The target was a DUF1653 domain-containing protein from Negativicutes, possibly a single domain of it: MKPLLHFIESRGFFCIYLLCYNGKKEERAMERALPKAGETWLHFKNKRYEIIACPVIHSETREQYCVYKALYGDGGIYCRPLDMFMSEVDHVKYPDVRQKYRFEKIGK

The starting nanobody (VHH), numbered sequentially along its chain, was: QVQLVESGGGLVQAGGSLRLSCTASGYTGILSRTAWYRQAPGKERELVAAILSSGATTYADSVKGRFTISRDNTKNTVSLQMDSLKPEDTAVYYCNAREIDEKKGRLREFWGQGTQVTVSS

Predicted starting complex, target first:
């Protein structure tokens, strides 16, 4: 008999679904703070970035972006759609990466 | 409260087609990434397809070329066209959406209740 629908989305609410408990599993809205200017964030390839501005809104399309500066090399400034910036690591492609998200805030 | 309501599931023979639809309501921020996931009995939920607000899409390798995700921002609807269905596609399909609320400085994720897709031989 299979347990009801089970979601493991939240840090700290970890349990082996089929072994530890059943029926006590809430669908939880995952929540993450948006990047803020001045914060340092770590890319899963161990590159560090400073947030310059977020969200930055494209004046024509209204799409939201994160603007950030590399804290390595020549210090380039980049932008990326905010939902892509906030996305998860593909652990099938990168099975040895421990970081859950492609970018994670350091400190603060 | 964000609500995601799926529709379009059902029983279909192998080789057939279905179109899933998901309509979002009750959000206060902006819906960003939307996606379809599926879960077969005894298996972990897996990503099937995702579409960003920019229109960029991603697909699981197992469905690439057969499934197409699309989004209608005027109706707040995300759809999954499923063609050339196989018995292996049998699962509960879940709509997933992320809300960016810039005033509250947060991103939240929401799930629908799921719709059953059954592909028979």
């Amino acid at each position: 008999m299979k347990p009801l629908l089970h979601f493991i989305e939240s840090r700290g609410f970890f349990c082996i679904y089929l072994l530890c408990y059943n029926g006590k599993k809430e669908e939880r809205a995952m929540e993450r703070a948006l990047p803020k200017a001045g914060e340092t964030w770590l890319h899963f390839k161990n590159k560090r970035y400073e947030i310059i501005a977020c969200p930055v809104i494209h004046s024509e399309t209204r799409e939201q972006y994160c603007v950030y500066k590399a804290l390595y090399g020549d210090g380039g400034i980049y932008c990326r759609p905010l939902d892509m910036f906030m996305s998860e690591v593909d652990h099938v492609k990168y099975p040895d990466v421990r970081q859950k998200y492609r970018f994670e805030k350091i400190g603060k | 409260q964000v609500q995601l309501v799926e529709s379009g599931g059902g029983l279909v023979q192998a080789g057939g087609s279905l179109r899933l639809s998901c309509t979002a309501s009750g959000y206060t921020g902006i819906l960003s990434r939307t996606a379809w996931y599926r879960q077969a009995p005894g298996k972990e939920r897996e990503l099937v397809a995702a579409i960003l607000s920019s229109g960029a899409t991603t697909y699981a390798d197992s469905v690439k070329g057969r499934f197409t995700i699309s989004r209608d921002n005027t109706k707040n609807t995300v759809s999954l066209q499923m063609d050339s269905l196989k018995p292996e596609d049998t699962a509960v399909y879940y709509c997933n959406a992320r809300e960016i609320d810039e005033k509250k400085g947060r991103l939240r994720e929401f799930w629908g209740q799921g719709t059953q897709v059954t592909v028979s031989s």

All structures and effects on binding described here were computed rather than measured.

The L52V mutation in CDR2 left predicted binding about the same. The binder's Leu52 had rested against Asp83 and Met84 in a target helix, whereas the shorter valine only grazed the target's Glu63 and Asp83. The pose shifted, and the binder's Ser32 and Ser53 lost their contacts with Asp83. These losses do not explain the neutral result. The starting design remained the template, the basis for further mutation and comparison.

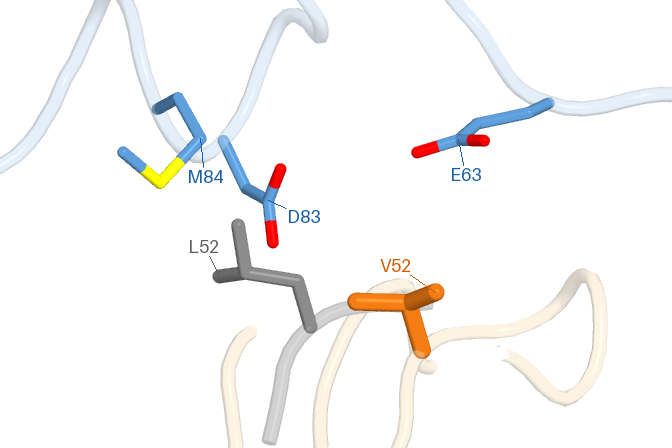
L52V near the target's Glu63, Asp83 and Met84, with the old side chain in gray, the new one in orange and target residues in blue. Each close-up shows one of several predicted models, with close polar atoms joined by dashes; the discussion ignores those that don't recur across predictions.

What I100L did to predicted binding was weaken it greatly. In the template, Ile100 of CDR3 lay against the target's Leu34 and Leu82, but the variant could not be placed on the target with confidence. Leucine matches isoleucine in size and hydrophobicity and differs in where it branches, which suggested that shape mattered here. The template kept Ile100.

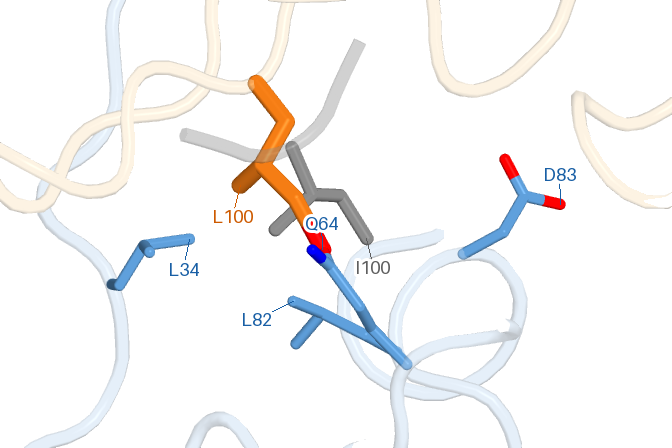
I100L with the target's Leu34, Gln64, Leu82 and Asp83.

I100N, at the same position, appeared in the predictions to impair binding severely. Again no reliable pose emerged. A polar amide is a poor partner for two target leucines, although polarity could not account for the earlier leucine result. The site seemed to need both the nonpolar surface and the shape of isoleucine, which stayed.

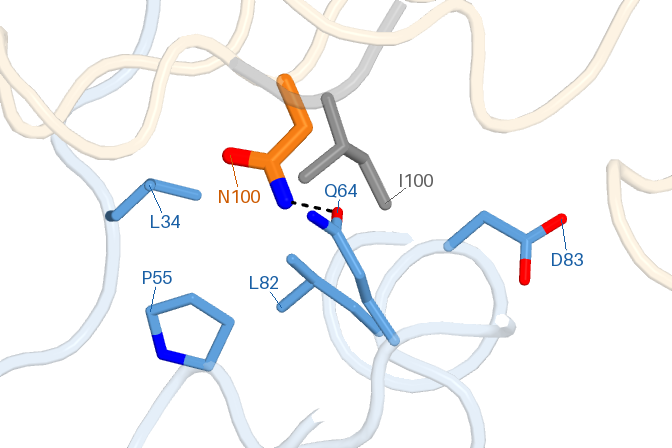
I100N with the target's Leu34, Pro55, Gln64, Leu82 and Asp83.

With S54V in CDR2, predicted binding improved. The binder's Ser54 had only brushed the target's Glu63, while valine packed against both Glu63 and Pro81. A proline ring and the methylene groups of a glutamate offer nonpolar surface, which valine probably covered better. The pose also shifted, bringing the binder's Gln1 and Phe110 against the target's Glu27, so the gain may not have been wholly local. This variant became the template.

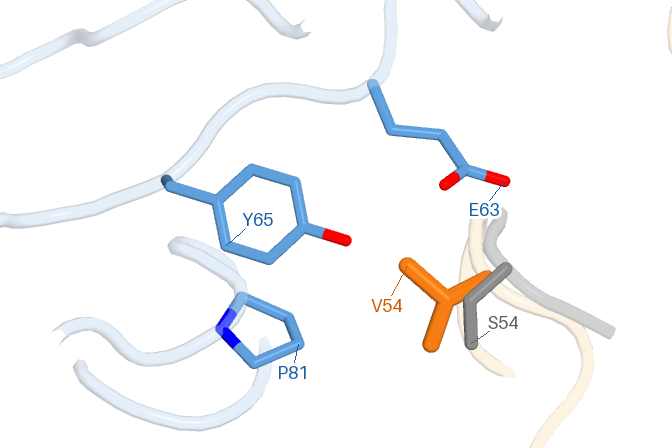
S54V beside the target's Glu63, Tyr65 and Pro81.

The effect of S53R, one position earlier in CDR2, was a sharp drop in predicted binding. The binder's Ser53 had formed hydrogen bonds to the target's Asp83 through both backbone and side chain, and the arginine variant had no dependable pose. Arginine might seem a natural partner for aspartate, but its long side chain probably could not reproduce the close fit of a small hydroxyl. Serine was retained.

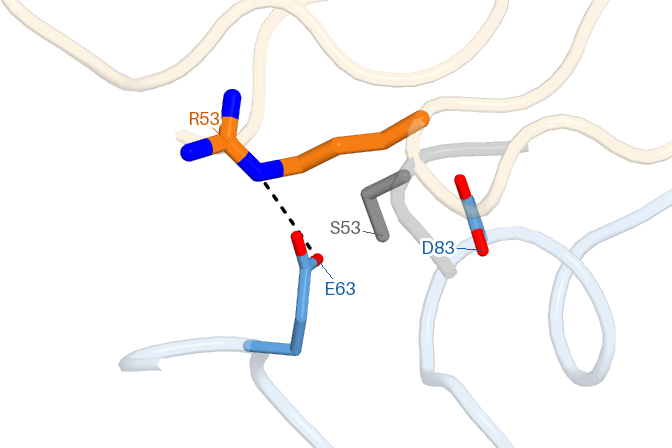
S53R near the target's Glu63 and Asp83.

S32F in CDR1 appeared to impair modelled binding severely. The binder's Ser32 had sat directly against the target's Asp83, and with phenylalanine the complex could no longer be modelled confidently. The likeliest reading was that an aromatic ring had too little room against the target helix. The template was unchanged.

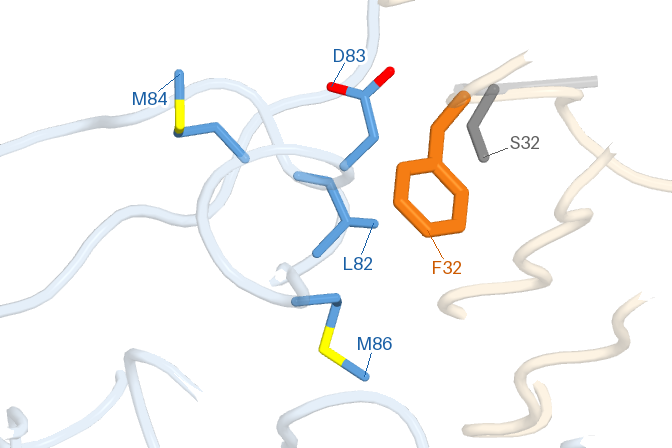
S32F, laid onto the template's pose, with the target's Leu82, Asp83, Met84 and Met86.

For E102I in CDR3, predicted binding improved. Both the old glutamate and the new isoleucine lay against Pro55 in a target loop, so the partner was the same and the chemistry differed. Proline offers nothing to compensate a carboxylate, and a hydrocarbon side chain presumably suited it better. The binder's Gln1 and Phe110 lost their contacts with the target's Glu27, suggesting that these were dispensable. The template now carried S54V/E102I.

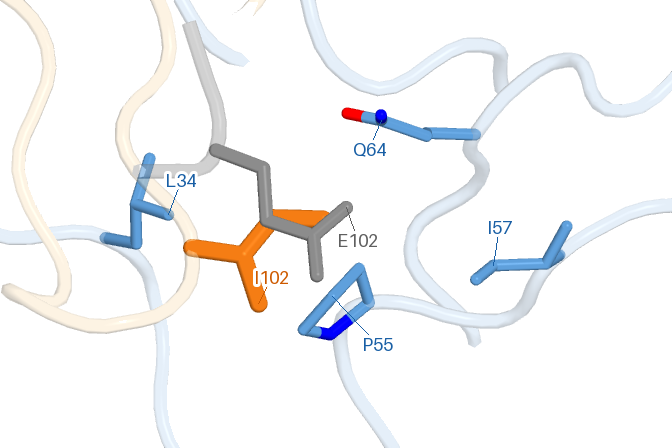
E102I with the target's Leu34, Pro55, Ile57 and Gln64.

What R106I did to predicted binding was leave it essentially as it was. Arg106 of CDR3 had packed against Glu31 in a target strand and formed a salt bridge with it. Isoleucine preserved the packing, and the binder's nearby Arg108 took over the salt bridge, which may have offset the loss. The mutation was not carried forward.

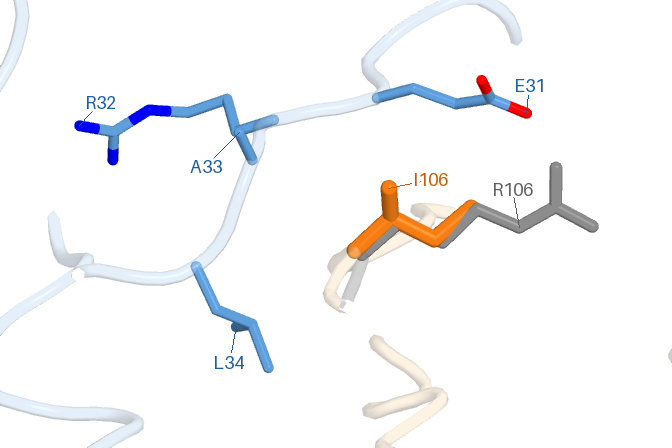
R106I alongside the target's Glu31, Arg32, Ala33 and Leu34.

E109S, further along CDR3, appeared in the predictions to impair binding. The binder's Glu109 had packed against the target's Met30 and shared a main-chain hydrogen bond with it, while lying near the like charge of the target's Glu88. Serine removed that charge and still touched Met30, but the hydrogen bond disappeared, as did the contacts of the binder's Arg98 and Leu107 with Met30. The binder's Ile102 newly reached the target's Gln64. Loosening around the methionine seemingly outweighed any electrostatic relief, and Glu109 was kept.

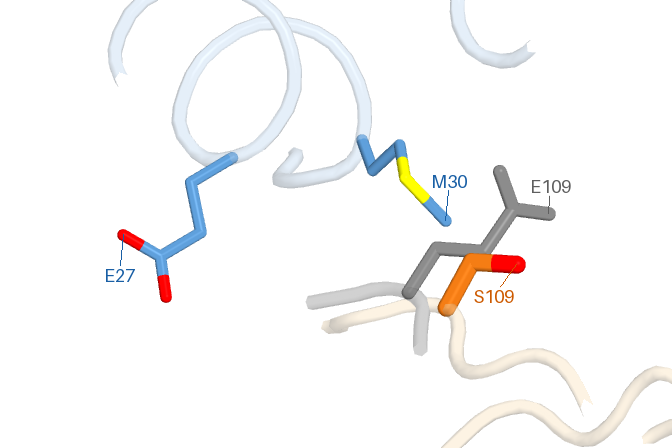
E109S near the target's Glu27 and Met30.

With V54N in CDR2, predicted binding suffered. Where the binder's valine had fitted against the target's Glu63 and Pro81, asparagine only skimmed these residues and Met84. The binder's Arg33 also lost a backbone hydrogen bond to the target's Asp83, although its Ile102 gained contact with the target's Gln64. Two polar residues, serine and asparagine, had now fared worse than valine, supporting a preference for nonpolar packing. Val54 stayed.

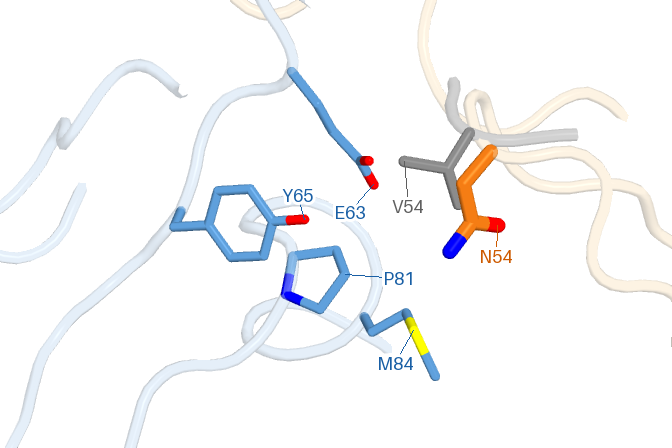
V54N with the target's Glu63, Tyr65, Pro81 and Met84.

What L52I did to predicted binding was weaken it drastically. The binder's Leu52 had leaned on the target's Asp83 and Met84, and the isoleucine variant yielded no trustworthy pose. Branching near the backbone was not a sufficient explanation, because valine branches there too and had been tolerated, albeit in an earlier template and with a shifted pose. The cause remained unclear, and the mutation was dropped.

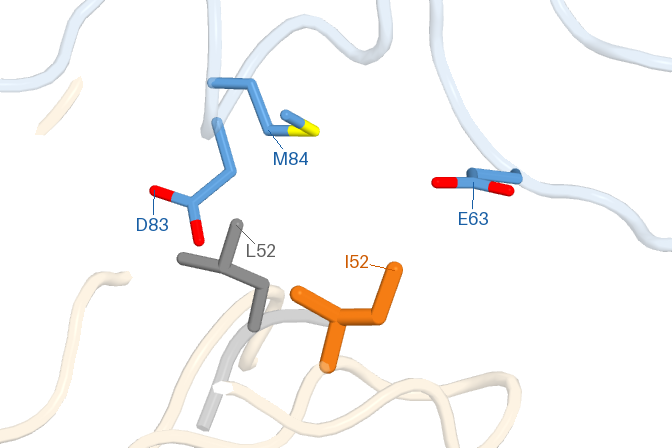
L52I near the target's Glu63, Asp83 and Met84.

L52F appeared to improve modelled binding greatly. Phenylalanine kept the leucine's contacts with the target's Asp83 and Met84 and extended to its Ser87, just beyond the helix. The binder's Ala56 also came to rest on Met84. Aromatic rings pack well against methionine, and the broader side chain probably covered surface that leucine had left open. The template became L52F/S54V/E102I.

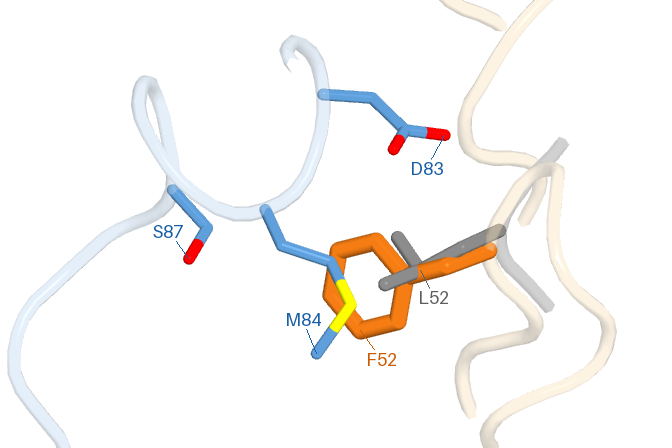
L52F against the target's Asp83, Met84 and Ser87.

In the case of F52G, predicted binding suffered heavily. Without a side chain, the binder's residue 52 retained only a marginal contact with the target's Asp83 and none with Met84 or Ser87. The binder's Ala56 left the target's Met84 and its Arg98 left Met30, while its Ile100 gained contact with the target's Gln64. The result supported the view that the ring supplied important packing, and Phe52 was retained.

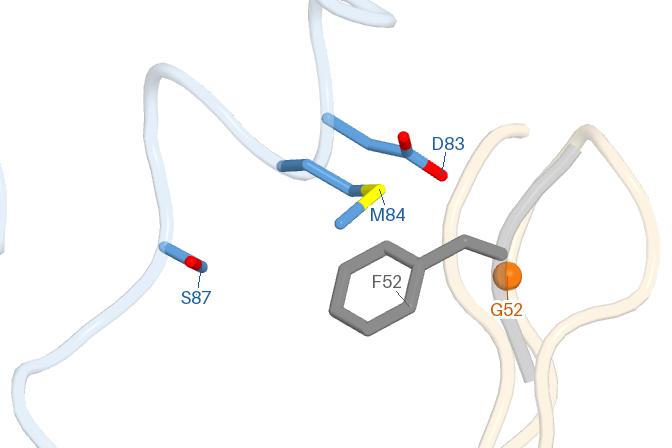
F52G with the target's Asp83, Met84 and Ser87.

K103A in CDR3 made no appreciable difference to predicted binding. Neither lysine nor alanine made a persistent contact with the target, so the lost length and charge apparently mattered little, even within a loop that formed much of the interface. The template kept Lys103.

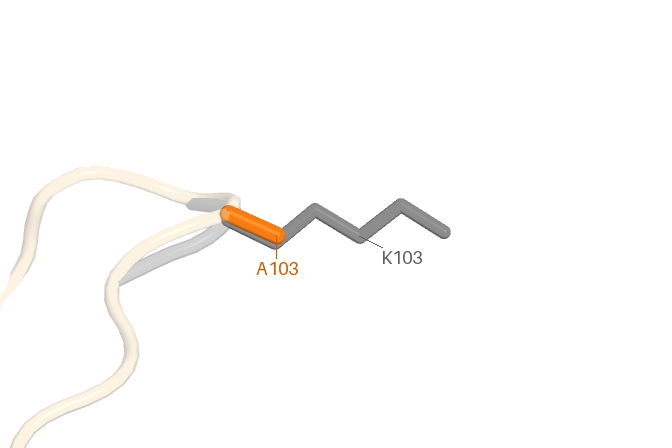
K103A, with no target residue close enough to be drawn.

R98Y, also in CDR3, appeared to have little effect on modelled binding. The binder's Arg98 had touched the target's Met30 and formed a salt bridge with its Glu88. In a shifted pose, tyrosine lay instead against the target's Asp83, Met86 and Ser87. The binder's Tyr37 now hydrogen-bonded to Glu88, and its Arg33 and Ile100 packed against Asp83, while its Ala56 and Leu107 lost their contacts with the target's Met84 and Met30, respectively. Gains and losses seemed to balance, and the template was unchanged.

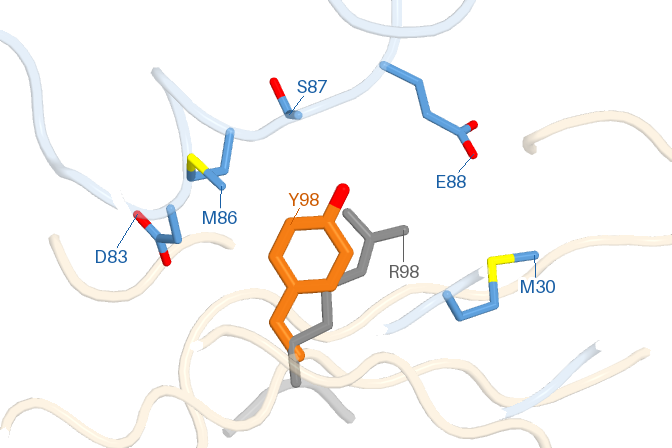
R98Y among the target's Met30, Asp83, Met86, Ser87 and Glu88.

With S53L in CDR2, predicted binding fell steeply. Leucine preserved the backbone hydrogen bond to the target's Asp83 but could not make the one from the serine hydroxyl. The binder's Ile100 gained contact with Asp83, but its Arg98 left the target's Met30 and its Arg106 lost the salt bridge to the target's Glu31. Together with S53R, this suggested that the position needed a small hydrogen-bonding side chain. Ser53 stayed.

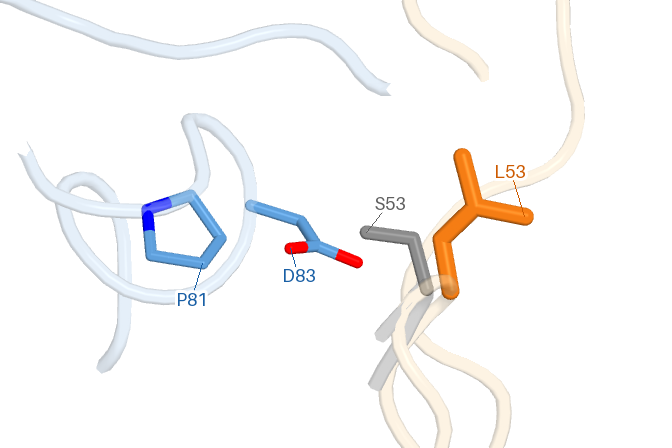
S53L beside the target's Pro81 and Asp83.

The best design overall was L52F/S54V/E102I, which had a confidently modelled interface and was predicted to bind far better than the starting nanobody. Its sequence was: QVQLVESGGGLVQAGGSLRLSCTASGYTGILSRTAWYRQAPGKERELVAAIFSVGATTYADSVKGRFTISRDNTKNTVSLQMDSLKPEDTAVYYCNAREIDIKKGRLREFWGQGTQVTVSS

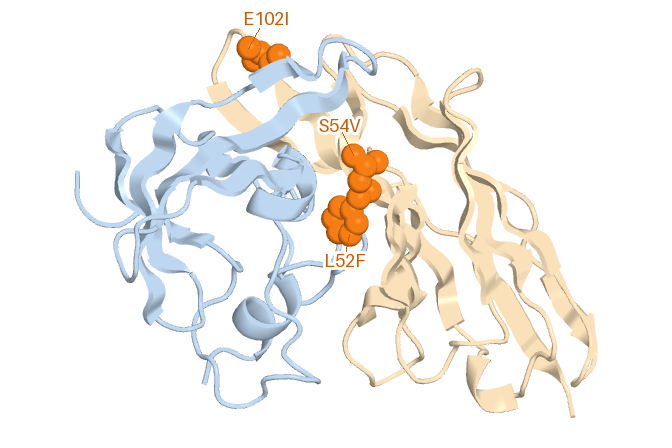
The whole final complex, with the target in pale blue, the binder in pale orange and the side chains that differ from the start as orange spheres.

For this target, the predictions favored a close fit around the helix bearing Asp83 and Met84. On the binder, that meant a small residue at 32, a serine at 53 to hydrogen-bond with Asp83, and a phenylalanine at 52 to cover Met84 and reach Ser87. They also favored branched nonpolar side chains on nonpolar target surface: Val54 against Pro81 and Glu63, Ile100 against Leu34 and Leu82, and Ile102 against Pro55.

CDR3 also ran along the target's main chain, with the binder's Gly105, Leu107 and Glu109 forming backbone hydrogen bonds to Leu34, Arg32 and Met30, respectively. Of these binder positions only 109 was varied, and glutamate was preferred to serine despite a like charge nearby. The binder's Arg98 and Arg106 could each be replaced at little predicted cost when another residue took over the acidic partner, and Lys103 was dispensable. The predictions argued against bulk at binder positions 32 and 53, against polar residues at 54 and 100, and against glycine at 52. They also warned against treating leucine and isoleucine as interchangeable, since that exchange was costly at both 52 and 100.